The target was a TetR/AcrR family transcriptional regulator C-terminal domain-containing protein from Roseobacteraceae.

Target sequence: MIERNCVMAPVPYDADRDLKAQLVDALEQSVIVITDKETLGLNRMVNAELLRDLDRAQAFYAELTTHNYPITQLIAGAMEAGTMRKADPSYAASQLLGLVKTFFFWPVYLLGERQDTSGIMEDCVNMFLSHYAADKEAAQ

Starting nanobody binder, numbered sequentially like the target: EVQLVESGGGLVQAGESLRLSCAASGSIDNYHLVGWYRQPPGKQREGVAAITSSGLTFYAESVKGRFAISKANAKNTVYLQMNSLRPEDTAVYYCKVYEPGSSYWGQGTQVTVSS

Here is the predicted structure of the unmutated complex.
């Protein structure tokens, strides 16, 4: 939750780079930021209050709704360039982040454990692109 | 990168108060969350309090009701008012702005509470 609202620089789409590689790089960087030990600790402190207090949770997220995930800008750029099929970039980003967080965030956040995630990021991105890639990009 | 300097620590007796200051080298208005952390002797650094850009505040259960975080945006300064101090509040106290990818930590300020 708090990681969604951390200020991170937008990640622009680079038409000269492979789409899958760009998505993997951006997601790996996001994982590093959101699983930082002190970030997780503060996140736990904030969320302990928010989970018990719906009005405060609504106020907290209302003030932070103006911030986009870095991956959303990358996805929007790929859609505009035609390398991804056009859709709602925020919705697509949420789907991709949901897949990624299952393996890379929740085990660390809830259990303090870093699992062997070899190949998992690529699998998440492949699953995402099987739905969103334009035909040429999907053949790779 | 914004640099932060913590100050206001010292040696006090249980039940006394201290006010910590966190002076930033640049504008603090652009950060959505600023936090105070502490590192007790022999323990890991833990979050103590946080404040959002609009002034929503959050506290660890161990300090709730005793500590108050505030900020003065015109002075680029965040404060931690610590009342009813206990020996278990003994720690080095740090402040940190939330900026993705930043690993900056100041030197901190020592708070020692004698029984």
């Amino acid at each position: 939750m708090i990681e969604r609202n951390c200020v991170m620089a937008p990640v622009p789409y680079d038409a000269d780079r492979d789409l899958k590689a760009q998505l993997v790089d951006a997601l790996e960087q996001s994982v590093i930021v959101i699983t930082d030990k002190e970030t997780l600790g503060l996140n736990r402190m904030v969320n302990a209050e928010l989970l018990r207090d719906l009005d405060r949770a609504q106020a907290f997220y209302a003030e932070l709704t103006t911030h986009n995930y870095p991956i959303t800008q990358l996805i929007a750029g790929a859609m505009e360039a035609g390398t991804m099929r056009k859709a709602d970039p925020s919705y697509a980003a949420s789907q991709l982040l949901g897949l990624v967080k299952t393996f890379f965030f929740w085990p660390v956040y809830l259990l303090g454990e870093r699992q062997d995630t070899s190949g998992i990021m690529e699998d998440c991105v492949n699953m995402f692109l099987s739905h969103y890639a334009a035909d040429k990009e999907a053949a790779q | 990168e914004v640099q932060l300097v913590e100050s206001g620590g010292g040696l006090v007796q249980a039940g006394e108060s201290l006010r910590l200051s966190c002076a930033a080298s640049g504008s603090i208005d652009n950060y959505h969350l600023v936090g105070w952390y502490r590192q007790p002797p022999g323990k890991q650094r833990e979050g103590v309090a946080a404040i959002t850009s609009s002034g929503l505040t959050f506290y660890a259960e161990s300090v709730k009701g005793r500590f108050a975080i505030s900020k003065a945006n015109a002075k680029n300064t965040v404060y931690l008012q610590m009342n009813s101090l206990r020996p278990e509040d003994t720690a080095v106290y740090y402040c940190k702005v939330y900026e993705p990818g930043s690993s900056y930590w100041g030197q901190g300020t020592q708070v020692t509470v004698s029984s």

All structures and binding outcomes here were predicted in silico by a model of the interface, not measured.

Trial 1 changed binder Leu33 to Met, Phe58 to Leu and Tyr59 to Arg. Leu33 had touched target Ile2 and Leu42, Phe58 had lain against target Val46, Glu49, Leu50, Arg56 and Phe60, and the Tyr59 backbone had hydrogen-bonded to target Glu49. Predicted affinity fell sharply relative to the parent sequence, the best design so far. The variant could not be placed reliably, though leucine may have been too small for the ring's largely hydrophobic patch.

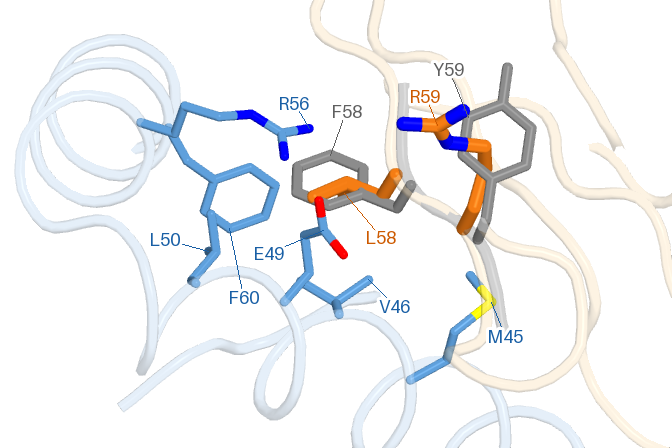
Binder Phe58 to Leu and Tyr59 to Arg (old side chains gray, new orange), with target Met45, Val46, Glu49, Leu50, Arg56 and Phe60 in blue. Throughout, dashed lines are the polar contacts of just the one model drawn; some don't hold up in repeat predictions, and the text doesn't count them.

Trial 2 changed binder Ser53 to Val and Phe58 to Asn. Ser53 had hydrogen-bonded to target Glu63, while Phe58 had covered the hydrophobic patch. The predicted outcome for binding was a steep decline. The pose was again uncertain, and losing either the hydroxyl or the ring could have contributed.

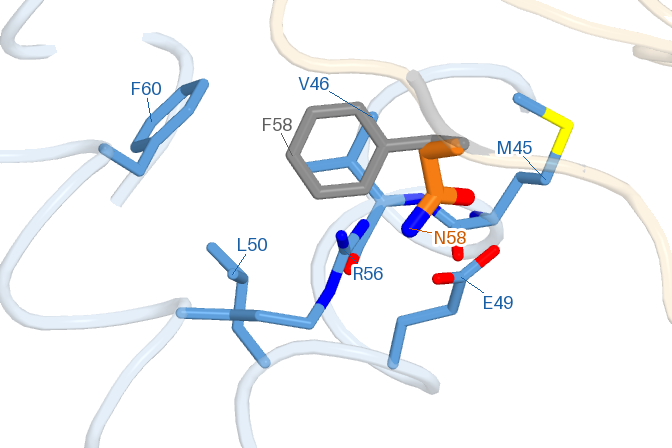
Binder Phe58 to Asn, overlaid on the earlier pose near target Val46, Leu50 and Phe60.

Trial 3 changed binder Ser54 to Phe and Lys96 to Arg. Ser54 had hydrogen-bonded to target Glu63 through both backbone and side chain, whereas Lys96 had lacked a steady partner. The edits made for a better predicted binder, which became the parent sequence. In a shifted pose, Phe54 kept the backbone bond and rested on Glu63, while Arg96 formed a salt bridge with target Asp36 and a hydrogen bond to target Thr39. Arginine's broad guanidinium group probably suited that pair, although neither edit was tested alone.

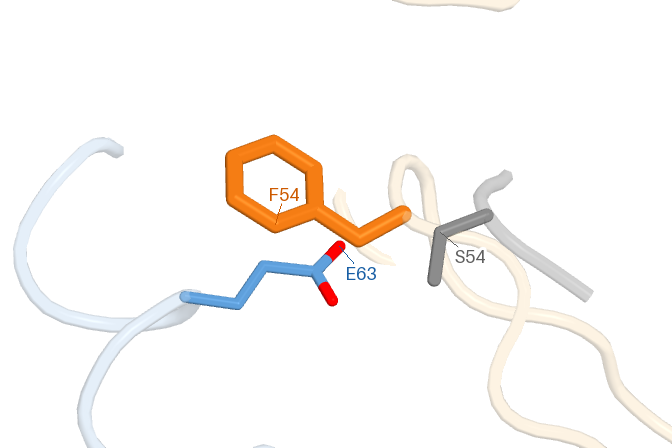
Binder Ser54 to Phe beside target Glu63.

Trial 4 changed binder Phe54 to Val and Phe58 to Gly, replacing the rings on target Glu63 and the hydrophobic patch. The variant was predicted to bind the target worse. Val54 met target Ala59 and Phe60, Gly58 only grazed target Met45 and Glu49, and nearby hydrogen bonds to target Glu63 and His67 disappeared. The uncovered patch and the lost bonds were both plausible causes.

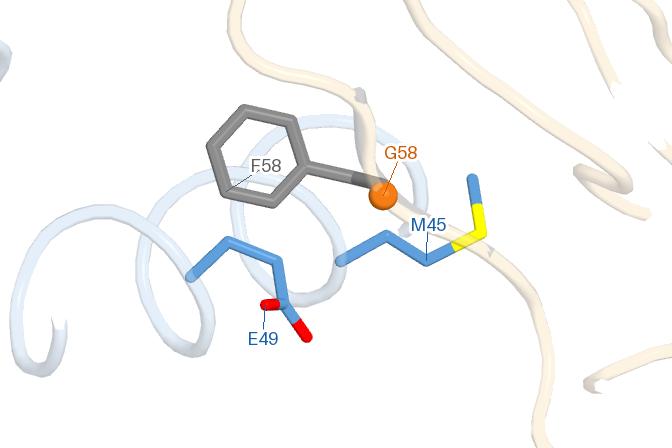
Binder Phe58 to Gly near target Met45 and Glu49, with the old binder overlaid on the new pose.

Trial 5 changed binder His32 to Leu, Thr52 to Ser and Pro100 to Tyr. His32 had touched target Phe60, Glu63, Leu64 and His67; Thr52 had touched target Phe60 and hydrogen-bonded to Glu63; Pro100 had rested on target Tyr69. Introducing the edits gave tighter predicted binding, and all were carried forward. Leu32 lay against target Phe60, Leu64 and His67, Ser52 kept threonine's contacts, and Tyr100 reached target His67 as well as Tyr69. Leucine may have suited its mostly nonpolar surroundings and tyrosine offered more surface, but their contributions were not separated.

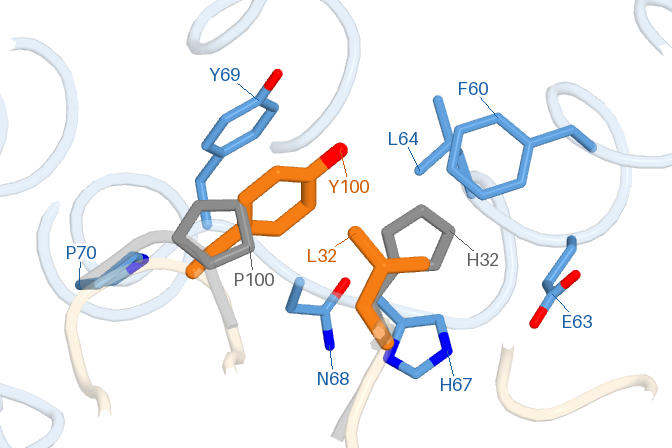
Binder His32 to Leu and Pro100 to Tyr, with target Phe60, Leu64, His67 and Tyr69.

Trial 6 changed binder Tyr31 to Phe and Gly101 to Thr. Tyr31 had brushed target His67, and Gly101 had shared a backbone hydrogen bond with target Met8. Compared with the parent sequence, the edits produced equivalent predicted binding and were not kept. Both contacts survived, and Thr101 added packing against target Met8 and Pro70, to no apparent benefit.

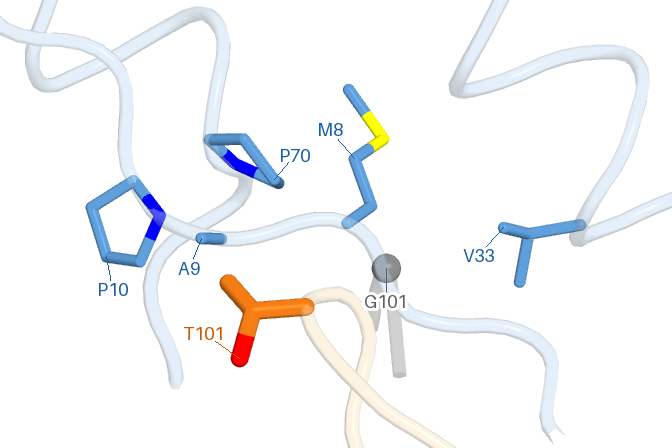
Binder Gly101 to Thr near target Met8 and Pro70.

Trial 7 changed binder Ala50 to Tyr and Gly101 to Phe. Ala50 had scarcely reached target Leu42 and Met45, and Gly101 had bonded to the target Met8 backbone. Predicted affinity decreased relative to the parent sequence. Tyr50 packed against Leu42 and Met45, while Phe101 traded the backbone bond for contact with target Ser30, Ile34, Tyr69, Pro70 and Leu97. The added bulk may have been hard to accommodate, but the contacts did not clearly explain the decline.

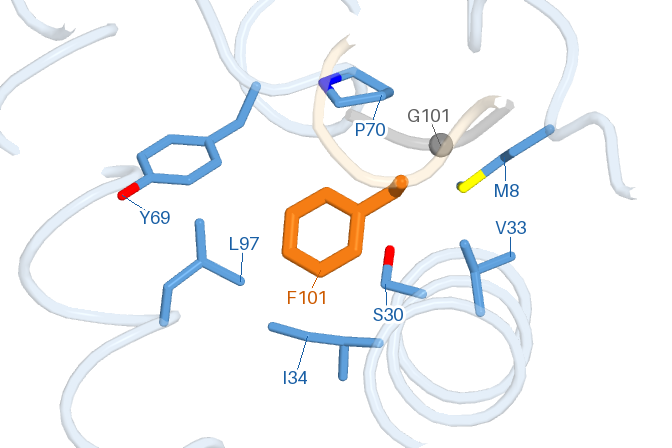
Binder Gly101 to Phe among target Ser30, Ile34, Tyr69, Pro70 and Leu97.

Trial 8 changed binder Ser102 to Asp and Tyr104 to Gly. Both old residues had touched target Val7, and Tyr104 also target Asn5. The predicted outcome for binding was essentially no change, so the parent sequence stayed. The pose moved, leaving Asp102 in faint contact with Val7 and Gly104 without a lasting partner, which suggested that this packing was dispensable.

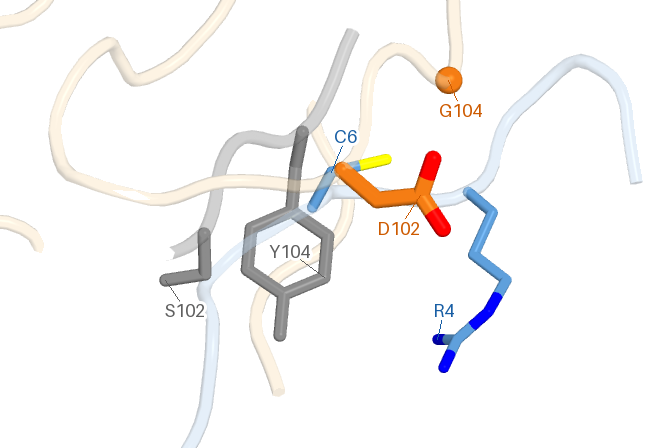
Binder Ser102 to Asp and Tyr104 to Gly near target Arg4 and Cys6, with the old binder overlaid on the new pose.

Trial 9 combined binder Gly101 to Thr and Ser102 to Asp, at positions that had met target Met8 and Val7, respectively. The pair made for a roughly unchanged binder in the predictions and was set aside. Thr101 touched target Ser30 and Pro70 without the Met8 bond, and Asp102 skimmed target Met8 and Ala9. New packing by binder Tyr100 on target Asn68 and Pro70 may have offset the losses.

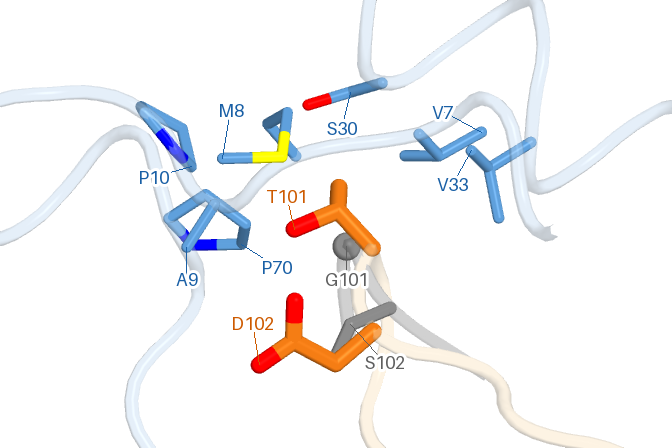
Binder Gly101 to Thr and Ser102 to Asp, with target Val7, Met8, Ser30 and Pro70.

Trial 10 changed binder Leu32 to Tyr, Phe54 to Asn and Arg96 to Lys. Leu32 had touched target Phe60, Leu64 and His67, Phe54 had engaged target Glu63, and Arg96 had held target Asp36 and Thr39. The variant was predicted to bind worse. Tyr32 kept only Leu64, Asn54 touched Glu63 and bonded to the target Ala59 backbone, and Lys96 hardly reached arginine's partners. This fitted a preference for Arg96, although poorer packing at position 32 and lost bonds to Glu63 could also have mattered.

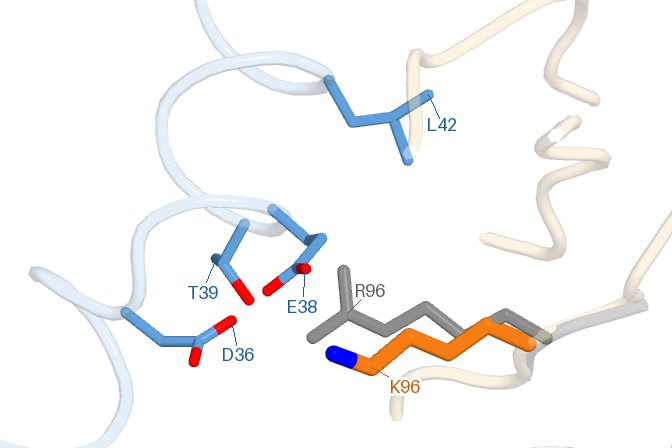
Binder Arg96 to Lys beside target Asp36 and Thr39.

Trial 11 changed binder Asn30 to Asp and Tyr104 to Ile. Asn30 had grazed target His67, and Tyr104 had rested on target Asn5 and Val7. With these edits, predicted binding held steady, and neither was kept. The new residues reproduced the old contacts, so the added charge was probably too peripheral to matter and the ring unnecessary.

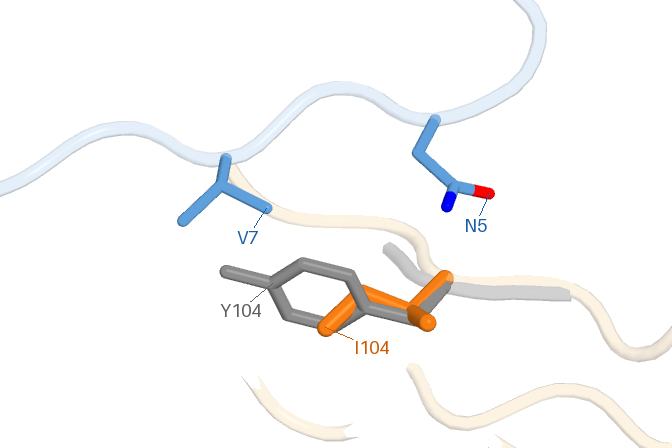
Binder Tyr104 to Ile beside target Asn5 and Val7.

Trial 12 changed binder Thr57 to Lys and Tyr104 to Phe. The Thr57 backbone had hydrogen-bonded to target Arg56, while Tyr104 had touched target Asn5 and Val7. The edits produced predicted binding equivalent to that of the parent sequence, which was retained. Phe104 made no persistent contact, and Lys57 preserved the bond, presumably because it depended only on the main chain.

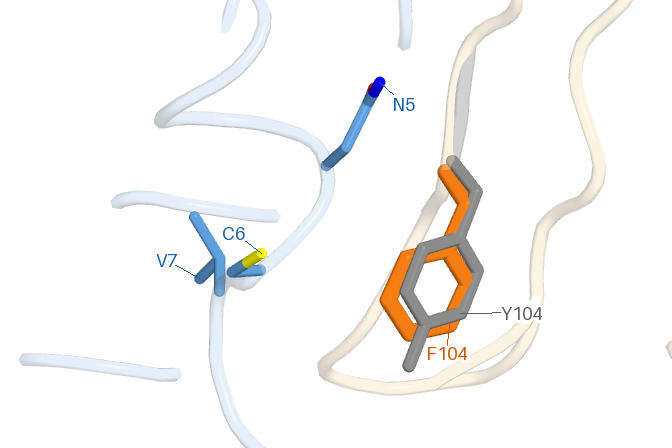
Binder Tyr104 to Phe near target Asn5, Cys6 and Val7.

Trial 13 changed binder Leu33 to Ile, Ser53 to Phe and Ser102 to Pro. Leu33 had touched target Leu42 and Val46, Ser53 had hydrogen-bonded to target Glu63 and His67, and Ser102 had touched target Val7. Predicted affinity dropped below that of the parent sequence. In an altered pose, Ile33 met target Asn5 instead, Phe53 kept only a backbone bond to Glu63, and Pro102 had no stable contact. Losing the Ser53 hydroxyl or the Leu33 packing may have been responsible.

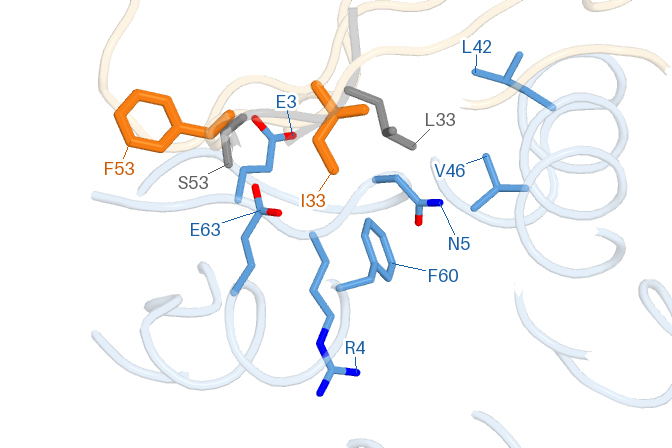
Binder Leu33 to Ile and Ser53 to Phe, with target Asn5, Leu42, Val46 and Glu63.

Trial 14 changed binder Phe54 to Asn, Ser103 to Asn and Tyr104 to Gly. Phe54 had packed and bonded with target Glu63, Ser103 had paired backbones with target Cys6, and Tyr104 had touched target Asn5 and Val7. The predicted outcome for binding was an improvement, making this the parent sequence. Both asparagines preserved the earlier contacts, Gly104 lightly touched target Arg4 and Asn5, and binder Glu1 gained a salt bridge to target Arg4 and packing on target Cys6 and Met8. Removing the tyrosine may have let the chains' N-termini approach, but Gly104 had brought no gain in trial 8, so the combination probably mattered.

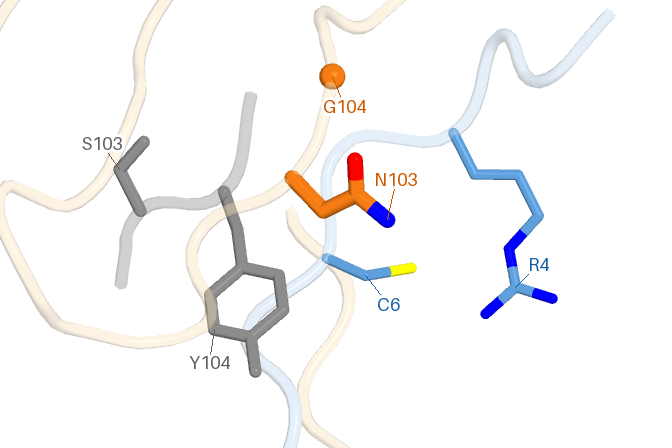
Binder Ser103 to Asn and Tyr104 to Gly near target Arg4 and Cys6, with the old binder overlaid on the new pose.

Trial 15 changed binder Leu32 to Gln, Ser52 to Leu and Asn54 to Thr. Leu32 had touched target Phe60, Glu63, Leu64 and His67, and the other two had hydrogen-bonded to Glu63. The variant was predicted to bind far worse. The binder shifted, Gln32 engaged target Asn5, Val7 and His67, and binder Glu1 lost its contacts. Neither Leu52 nor Thr54 bonded to Glu63. The likely problem was mismatched chemistry: a polar side chain at a nonpolar site, and a hydrocarbon against a carboxylate.

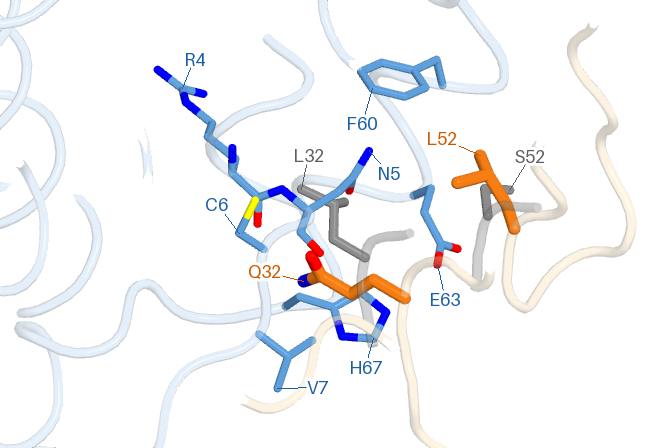
Binder Leu32 to Gln and Ser52 to Leu, with target Asn5, Val7, Phe60, Glu63 and His67.

Trial 16 changed binder Leu32 to Ile and Ser102 to Ala. Leu32 had lain along the target surface from Phe60 to His67, and Ser102 had brushed target Cys6, Val7 and Val33. Introducing the edits left predicted binding steady, and they were not kept. Ile32 still touched target Phe60, Leu64 and His67, and Ala102 remained marginal, suggesting that a similar aliphatic side chain could serve at position 32.

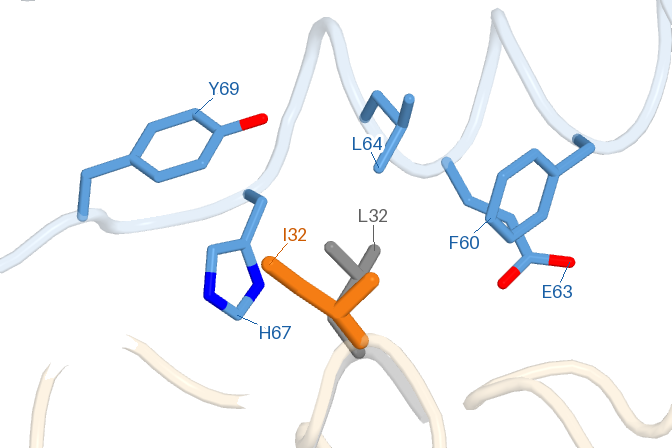
Binder Leu32 to Ile beside target Phe60, Leu64 and His67.

The best design came from trial 14 and had a confidently modelled interface. It differed from the start by Leu32, Ser52, Asn54, Arg96, Tyr100, Asn103 and Gly104, and was predicted to bind far better.

Final sequence: EVQLVESGGGLVQAGESLRLSCAASGSIDNYLLVGWYRQPPGKQREGVAAISSNGLTFYAESVKGRFAISKANAKNTVYLQMNSLRPEDTAVYYCRVYEYGSNGWGQGTQVTVSS

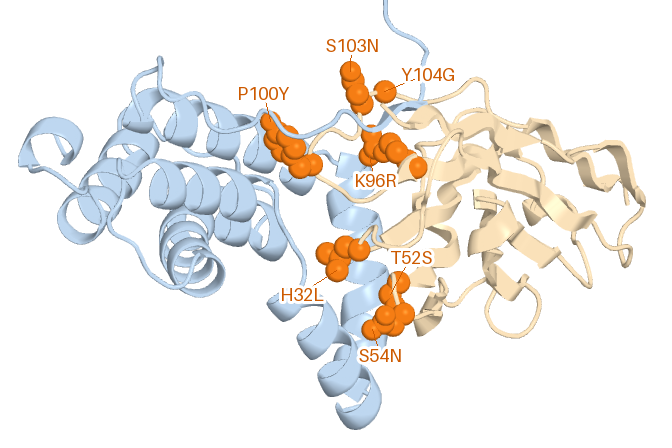
The final complex, with the target pale blue, the binder pale orange and side chains that differ from the start as orange spheres.

Overall, the predictions favored a binder with aromatic Phe58 over target Val46, Leu50 and Phe60, and leucine or isoleucine at position 32 against target Phe60 and Leu64. They also favored small hydroxyl side chains at binder positions 52 and 53 for target Glu63, and Arg96 for target Asp36 and Thr39. Binder Tyr100 supplied further packing, and the backbones at positions 101 and 103 paired with target Met8 and Cys6, while binder positions 102 and 104 tolerated several side chains. Although edits were always tested in groups, the predictions argued against shrinking binder Phe58, placing large hydrophobic residues at 52 or 53, putting glutamine or tyrosine at 32, or adding rings at both 50 and 101.